Substitutions at the interface between a nanobody and a 2'-5' RNA ligase family protein

A loop tryptophan, followed directly by a helical glutamate and histidine, is the most distinctive residue of the site examined here, which mixes acidic and hydrophobic side chains. The target is a 2'-5' RNA ligase family protein from bacterial candidate phyla, and the binder is a nanobody. All complexes are modeled, and the outcomes drawn from them are predictions, not measurements.

The target sequence is: MAFAVELALDRESAGAVRALWRRMAEAGIRFMAESGAGPHLSLAIWDRLSIEHAIAEVTTLAAATPPVPVTFTEVRAFGAEVVYLACEPSSRLVELQRLVQARFASFGDGPWEHYKPTAWVPHCTLAMDLGPATAATALAVAATLPLPLSSRLDRMAVVQFRPVRERYSQPLSGR

The starting nanobody is: QVQLQESGGGLVQPGGSLRLSCAASGTISSLIFSGWYRQAPGKERELVASIFASVKPYYAESVEGRFTISRDNVKNTLYLQMNSLKPEDTAMYYCRDRFRGSWGQGTQVTVSS

A model of the two together, with the target as the first chain:
């Protein structure tokens, strides 16, 4: 079991991603459509996390953070197993990601090392749990999404995965 | 759904080498988000090396330059090449699929002078 702090795509861009997840499922690629996840961008992942402390800190951070603009510009893949939307992160997004890691430093067993600023690849997942044949299908389906896709990341959430369960969510309501 | 089996541990002299293997079985393996951990007696389990897709692999400072993690996509196997072994590397070594949260059973590495 693992935990993420995530930013949710706004209603309109999330709708586009969910529609793409449904087209993936029609082509036999059902993981995202069946996962219970919403369209999101993860700031960090922990193998163990104090949920009570995470909830308190998300409450504070979300109240102080305005929605974060992002533009997803291309479809990329992590090997033959994950297909995702890529973006060039703004300084605001990078600063927020660093702040989350600093504020959460004592809440768990450290974030996954690939979420450190020098290694982080910000993304929105389109398909996962793929093999070579299904990766080719996923890329073809993903190409049907018009790009660039602009979004305002407008909620912060603590999400458990395996299974996916949103434990807490707050709007980004700062000025 | 993912089963992990480590192999390749053993007893080796200081300065020696070992290659650990972790074979994944099940429906589909995503060792694309995976790593090697170790636990010495009386200590907490620690991350040694990890893979996150095509991003540059991570290594703990104590093993950087001596250990190399790699993955064979055809065989669904994760490897740890361990060179210049030291007594401090003595531990049970575990493979993990971080995407699915699965652990292997471990393979013992003992480096004795």
């Amino acid at each position: 079991m693992a935990f993420a702090v995530e930013l949710a795509l706004d209603r309109e861009s999330a709708g586009a991603v969910r529609a793409l997840w449904r087209r993936m499922a029609e082509a036999g690629i059902r993981f995202m459509a069946e996962s219970g996840a919403g369209p999101h961008l993860s700031l960090a992942i922990w193998d163990r996390l104090s949920i009570e402390h995470a909830i308190a800190e998300v409450t504070t951070l979300a109240a102080a953070t305005p929605p974060v603009p992002v533009t997803f510009t291309e479809v990329r893949a992590f090997g033959a197993e994950v297909v995702y939307l890529a973006c060039e992160p703004s300084s605001r997004l990078v600063e927020l990601q660093r702040l989350v890691q600093a504020r959460f430093a004592s809440f768990g067993d450290g974030p996954w090392e690939h979420y450190k600023p020098t290694a982080w690849v910000p993304h929105c997942t389109l398909a996962m749990d793929l093999g070579p044949a299904t990766a080719a299908t996923a890329l073809a389906v993903a190409a049907t999404l018009p790009l660039p896709l602009s979004s305002r990341l407008d909620r912060m959430a603590v999400v458990q995965f395996r299974p996916v369960r949103e434990r807490y969510s707050q709007p980004l309501s700062g000025r | 759904q993912v089963q992990l089996q480590e192999s390749g541990g053993g007893l080796v002299q200081p300065g020696g080498s070992l290659r650990l293997s972790c074979a994944a079985s099940g429906t589909i393996s995503s060792l694309i988000f995976s790593g090697w951990y170790r636990q010495a007696p009386g200590k907490e389990r620690e991350l040694v090396a990890s893979i996150f897709a095509s991003v540059k692999p991570y290594y703990a400072e104590s093993v950087e330059g001596r250990f190399t993690i790699s993955r064979d996509n055809v065989k669904n196997t994760l490897y740890l090449q361990m060179n210049s072994l030291k007594p401090e590397d003595t531990a049970m070594y575990y493979c993990r699929d971080r995407f699915r949260g699965s652990w292997g059973q471990g393979t013992q590495v003992t480096v004795s002078s």

Numbering runs sequentially along each chain. Initially, the binder's CDR1 rests against target F78, E81, V82 and D129, its CDR2 covers target W112 to Y115, and its CDR3 arginines pair with target D47, E113 and D129. Each variant is built from and compared with the best design so far, called the working design.

The first variant combines I to K at position 32 in CDR1 with R to F at position 98 in CDR3, and it scores far below the start. Binder I32 originally touches target F78 and E81, while binder R98 forms salt bridges with target D47 and E113 and lies against W112. No reliable pose emerges for the variant. Lost charge pairing is a plausible cause, although the two substitutions are not separated.

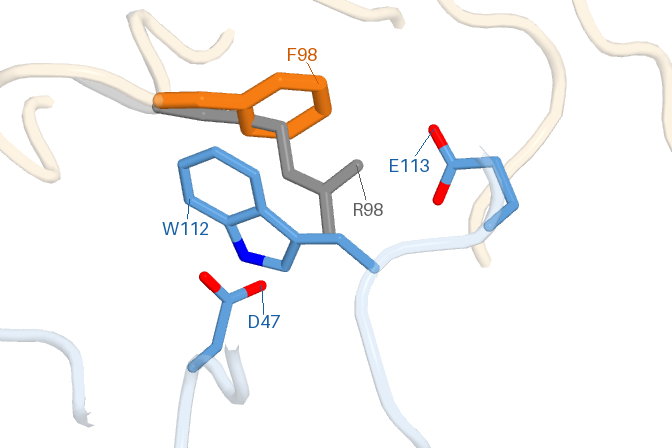
R to F at position 98 is overlaid on the starting pose, with the old side chain gray, the new one orange, and target D47, W112 and E113 blue. Throughout, dashed lines are the polar contacts of just the one model drawn; the description keeps to bonds found in a majority of the models.

Changing S to R at position 102 in CDR3 leaves predicted affinity about level, and the start is retained. The serine only grazes target R162, and the arginine finds no lasting partner.

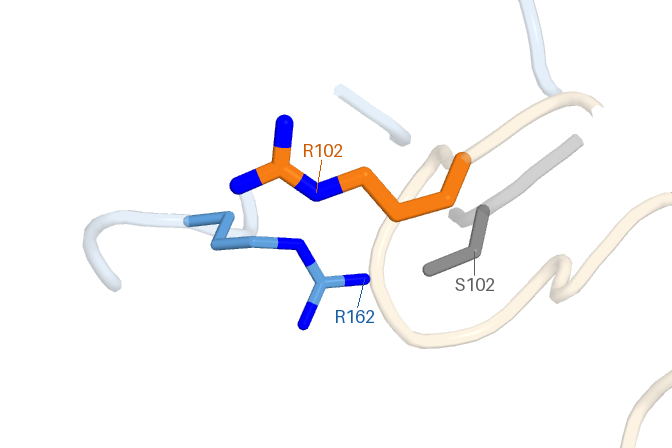
S to R at position 102 is shown with target R162.

With F to S at position 33 in CDR1, predicted affinity rises sharply. The phenylalanine contacts target V82, whereas the serine meets target W112 in a shifted pose. Binder framework residue Y37 gains a hydrogen bond to target D47, and binder A53 reaches target E81, while some contacts disappear, including the salt bridge from binder R100 to target D129. Removing the bulky ring may let the nanobody settle more favorably. This variant becomes the working design.

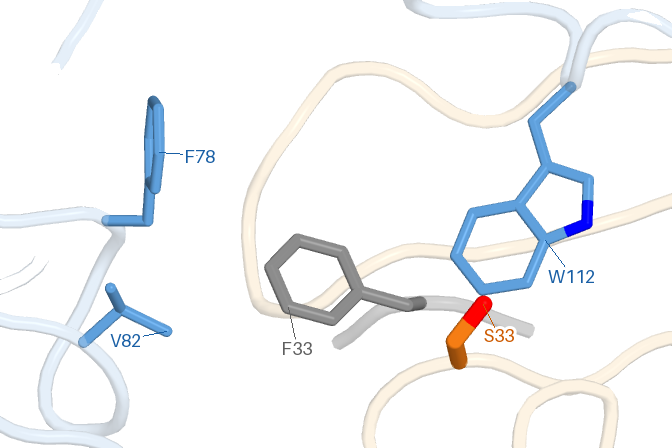
F to S at position 33 is shown with target F78, V82 and W112.

Substituting S to N at position 54 in CDR2 is expected to reduce affinity greatly, so serine stays. Both side chains hydrogen-bond to the backbone of target G79, but asparagine also presses against that glycine. Its extra bulk may displace the binder, since binder S33 loses target W112 and binder F99 loses a backbone hydrogen bond to target A2.

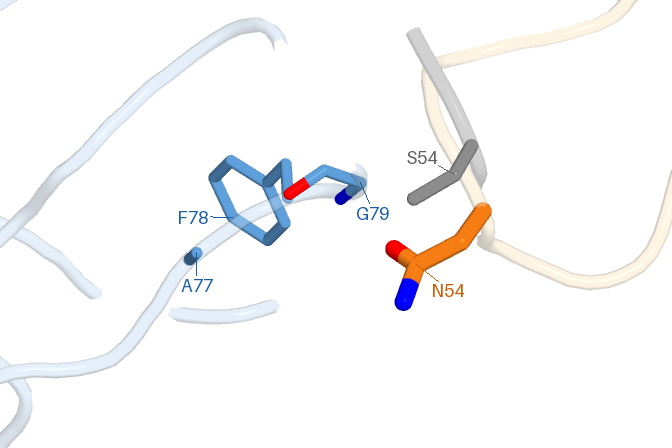
S to N at position 54 is shown with target A77, F78 and G79.

A CDR3 variant pairing R to T at position 96 with R to K at position 98 scores far below the working design and is dropped. Both arginines form salt bridges with target D47, and without them the binder cannot be placed with confidence. Lysine's positive charge is thus insufficient, at least when position 96 also changes.

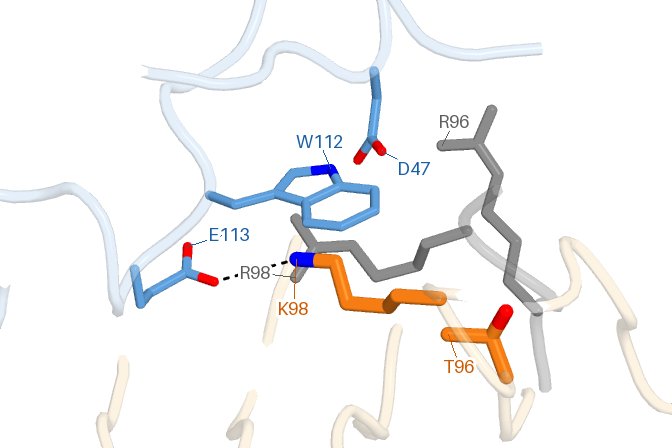
R to T at position 96 and R to K at position 98 appear with target D47, W112 and E113.

The substitution K to R at position 56 in CDR2 is expected to enhance affinity and is carried forward. The lysine has no stable contact, but the arginine lies against target H114 and makes a backbone hydrogen bond with it. These gains apparently outweigh the loss of the bond from binder S54 to target G79. Meanwhile, binder F52 trades target H114 for V82.

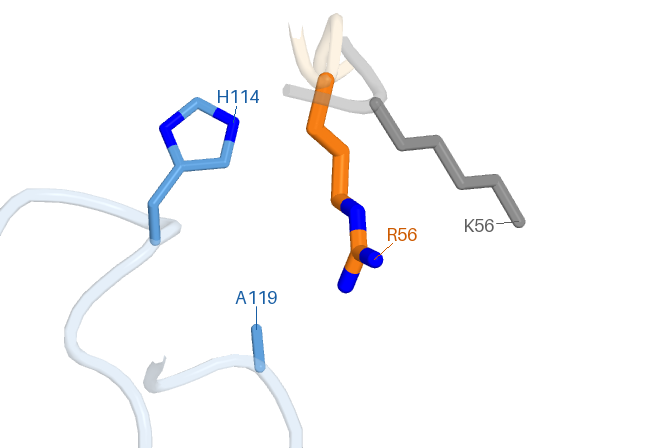
K to R at position 56 is shown with target H114 and A119.

When D to E at position 97 accompanies F to Y at position 99 in CDR3, predicted affinity rises, and both are kept. Neither acid at position 97 engages the target steadily. Either ring at position 99 sits among target W112, M128, F161 and R162, with its backbone bonded to that of target A2. Elsewhere, binder F52 regains target H114 and binder S54 regains target G79, while binder R56 loses its hydrogen bond. The contacts do not clearly explain the improvement.

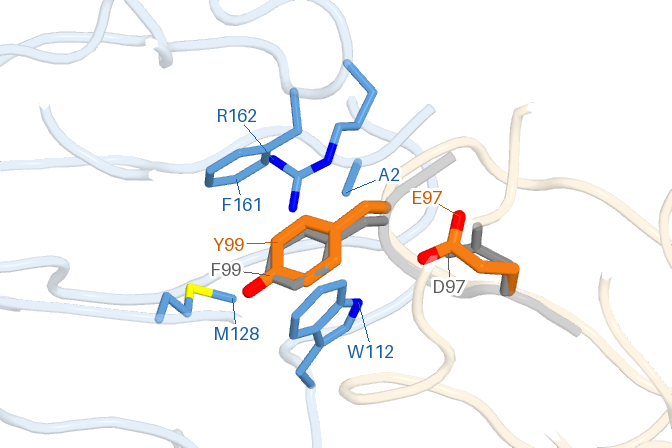
D to E at position 97 and F to Y at position 99 appear with target A2, W112, M128, F161 and R162.

On its own, R to M at position 98 scores far below the working design and is discarded. No dependable complex is obtained. Methionine is long enough that it might still cover target W112, but it cannot form salt bridges with target D47 and E113, which suggests that arginine's charged group anchors the interface.

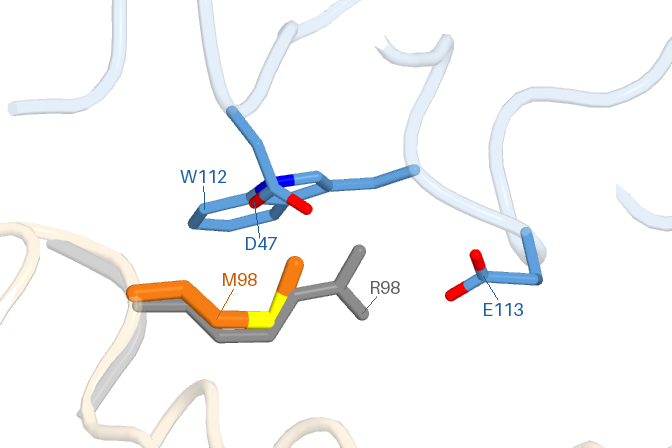
R to M at position 98 is overlaid on the earlier pose with target D47, W112 and E113.

Together, R to F at position 56 and P to T at position 57 in CDR2 raise predicted affinity, giving a new working design. Binder R56 has no persistent contact by this stage, whereas the phenylalanine nestles against target F78, H114 and V121, a largely nonpolar patch suited to a ring. Binder S54 switches its hydrogen bond from target G79 to E81, and binder R96 loses its salt bridge to target D47. Position 57 has no steady contact in either form, but replacing proline could relax the backbone, so neither substitution can take sole credit.

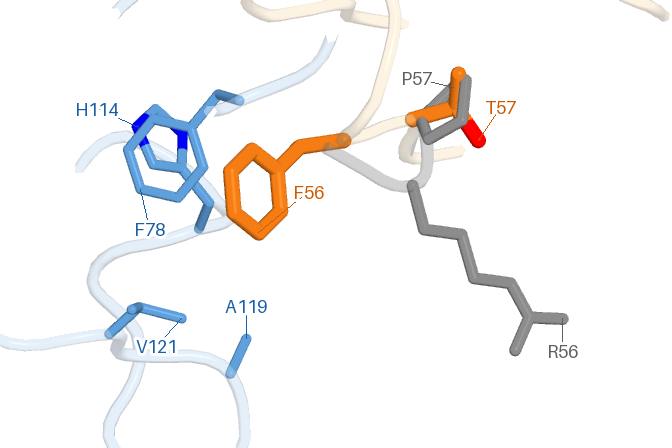
R to F at position 56 and P to T at position 57 appear with target F78, H114, A119 and V121.

Predicted affinity hardly moves with Y to A at position 58 in CDR2, and tyrosine is retained. Alanine still touches target E113, so the ring seems dispensable.

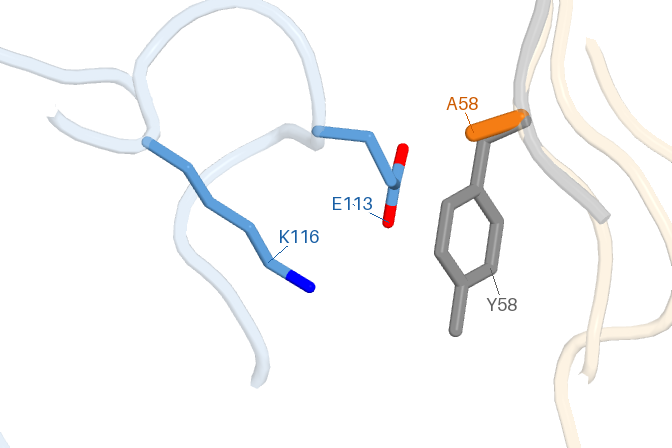
Y to A at position 58 is shown with target E113 and K116.

Combining I to Y at position 32 with R to F at position 98 makes predicted affinity fall steeply, and neither is kept. Binder I32 adjoins target E81 and M128 in the working design, but the variant has no trustworthy pose. Tyrosine may crowd that space, although losing the arginine's salt bridges could suffice to explain the result.

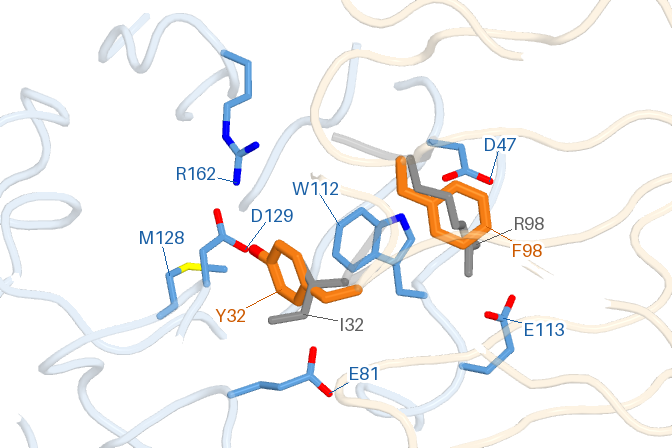
I to Y at position 32 and R to F at position 98 are overlaid on the earlier pose with target residues including D47, E81, W112, E113 and M128.

The variant with Y to H at position 58 scores about level with the working design, which stands. Histidine preserves the contact with target E113, as alanine does, and the separation of binder I32 from target E81 has no evident cost.

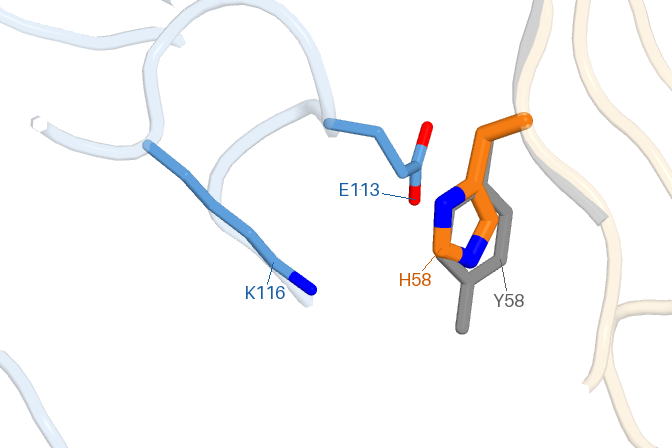
Y to H at position 58 is shown with target E113 and K116.

Introducing V to T at position 55 in CDR2 with Y to F at position 99 leaves predicted affinity essentially unchanged, and the pair is not adopted. Threonine keeps valine's contact with target F78 and adds a hydrogen bond to the backbone of target G79. Phenylalanine reproduces the tyrosine's contacts, implying that the hydroxyl matters little, unless the two substitutions offset each other.

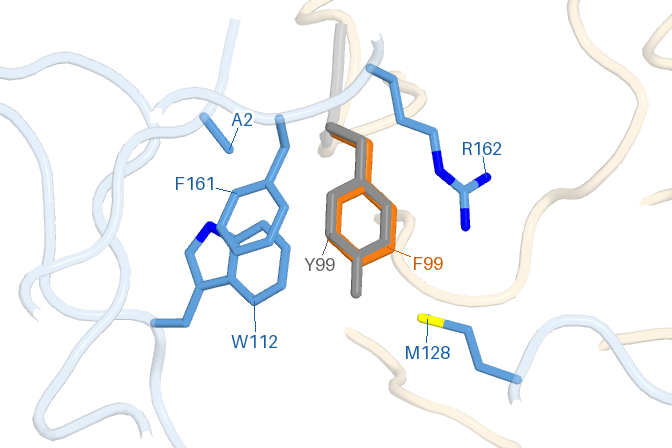
Y to F at position 99 is shown with target A2, W112, M128, F161 and R162.

In CDR2, A to P at position 53 with S to T at position 54 is expected to reduce affinity severely and is set aside. Both original residues engage target E81, the serine through backbone and side-chain hydrogen bonds. The variant's placement is uncertain, but rigid proline or branched threonine may distort this turn.

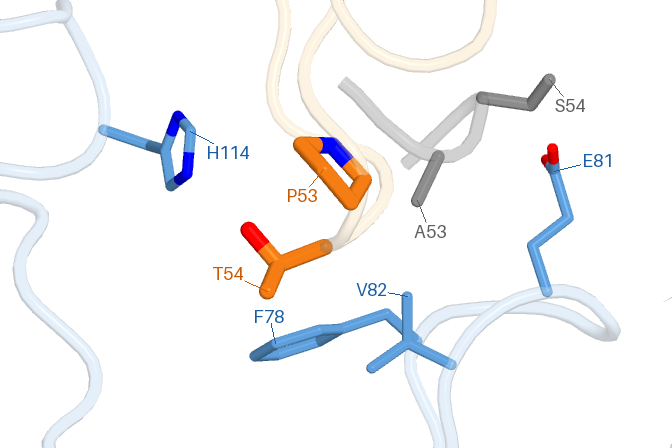
A to P at position 53 and S to T at position 54 are overlaid on the earlier pose with target F78, E81, V82 and H114.

The charge reversal R to D at position 96 scores far below the working design, so arginine remains. The arginine rests against target D47, whereas aspartate forms a salt bridge with target R162, which loses its contact with binder Y99. Repulsion from target D47 and disturbed packing may outweigh the new ion pair.

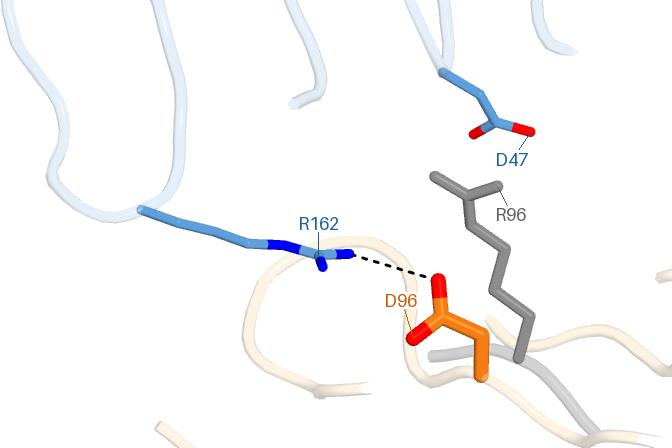
R to D at position 96 is shown with target D47 and R162.

With F to L at position 52 in CDR2, predicted affinity falls, and phenylalanine is kept. The ring spans target V82 and H114, while leucine reaches only H114. Binder R96 recovers its salt bridge, but binder S30 loses a hydrogen bond to target D129, and binder R100 approaches the like-charged target R162. The smaller side chain probably fills this space less well.

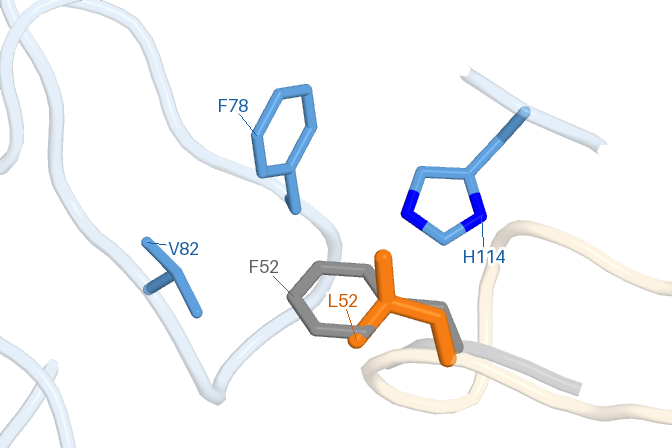
F to L at position 52 is shown with target F78, V82 and H114.

The best design overall carries S33, F56, T57, E97 and Y99. It has a confidently modeled interface and scores far above the start.

Its sequence is: QVQLQESGGGLVQPGGSLRLSCAASGTISSLISSGWYRQAPGKERELVASIFASVFTYYAESVEGRFTISRDNVKNTLYLQMNSLKPEDTAMYYCRERYRGSWGQGTQVTVSS

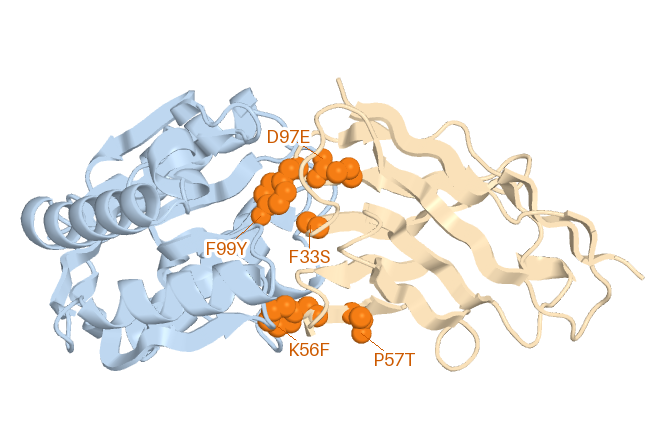
The final complex shows the target in pale blue and the binder in pale orange, with side chains that differ from the start as orange spheres.

The predictions favor a binder with arginine at position 98, bridging target D47 and E113 beside W112, and a second arginine at position 96. They favor a small residue such as serine at position 33, together with aromatic rings at position 52 against target V82 and H114, at position 56 against target F78, H114 and V121, and at position 99 against target W112, M128 and F161. Compact binder residues A53 and S54 suit target E81, which the binder's framework residues R71 and N73 also hold, while positions 58 and 102 tolerate the changes tried. The predictions argue against replacing binder R98, placing an acid at position 96, shrinking F52, or enlarging or stiffening the turn at positions 53 and 54.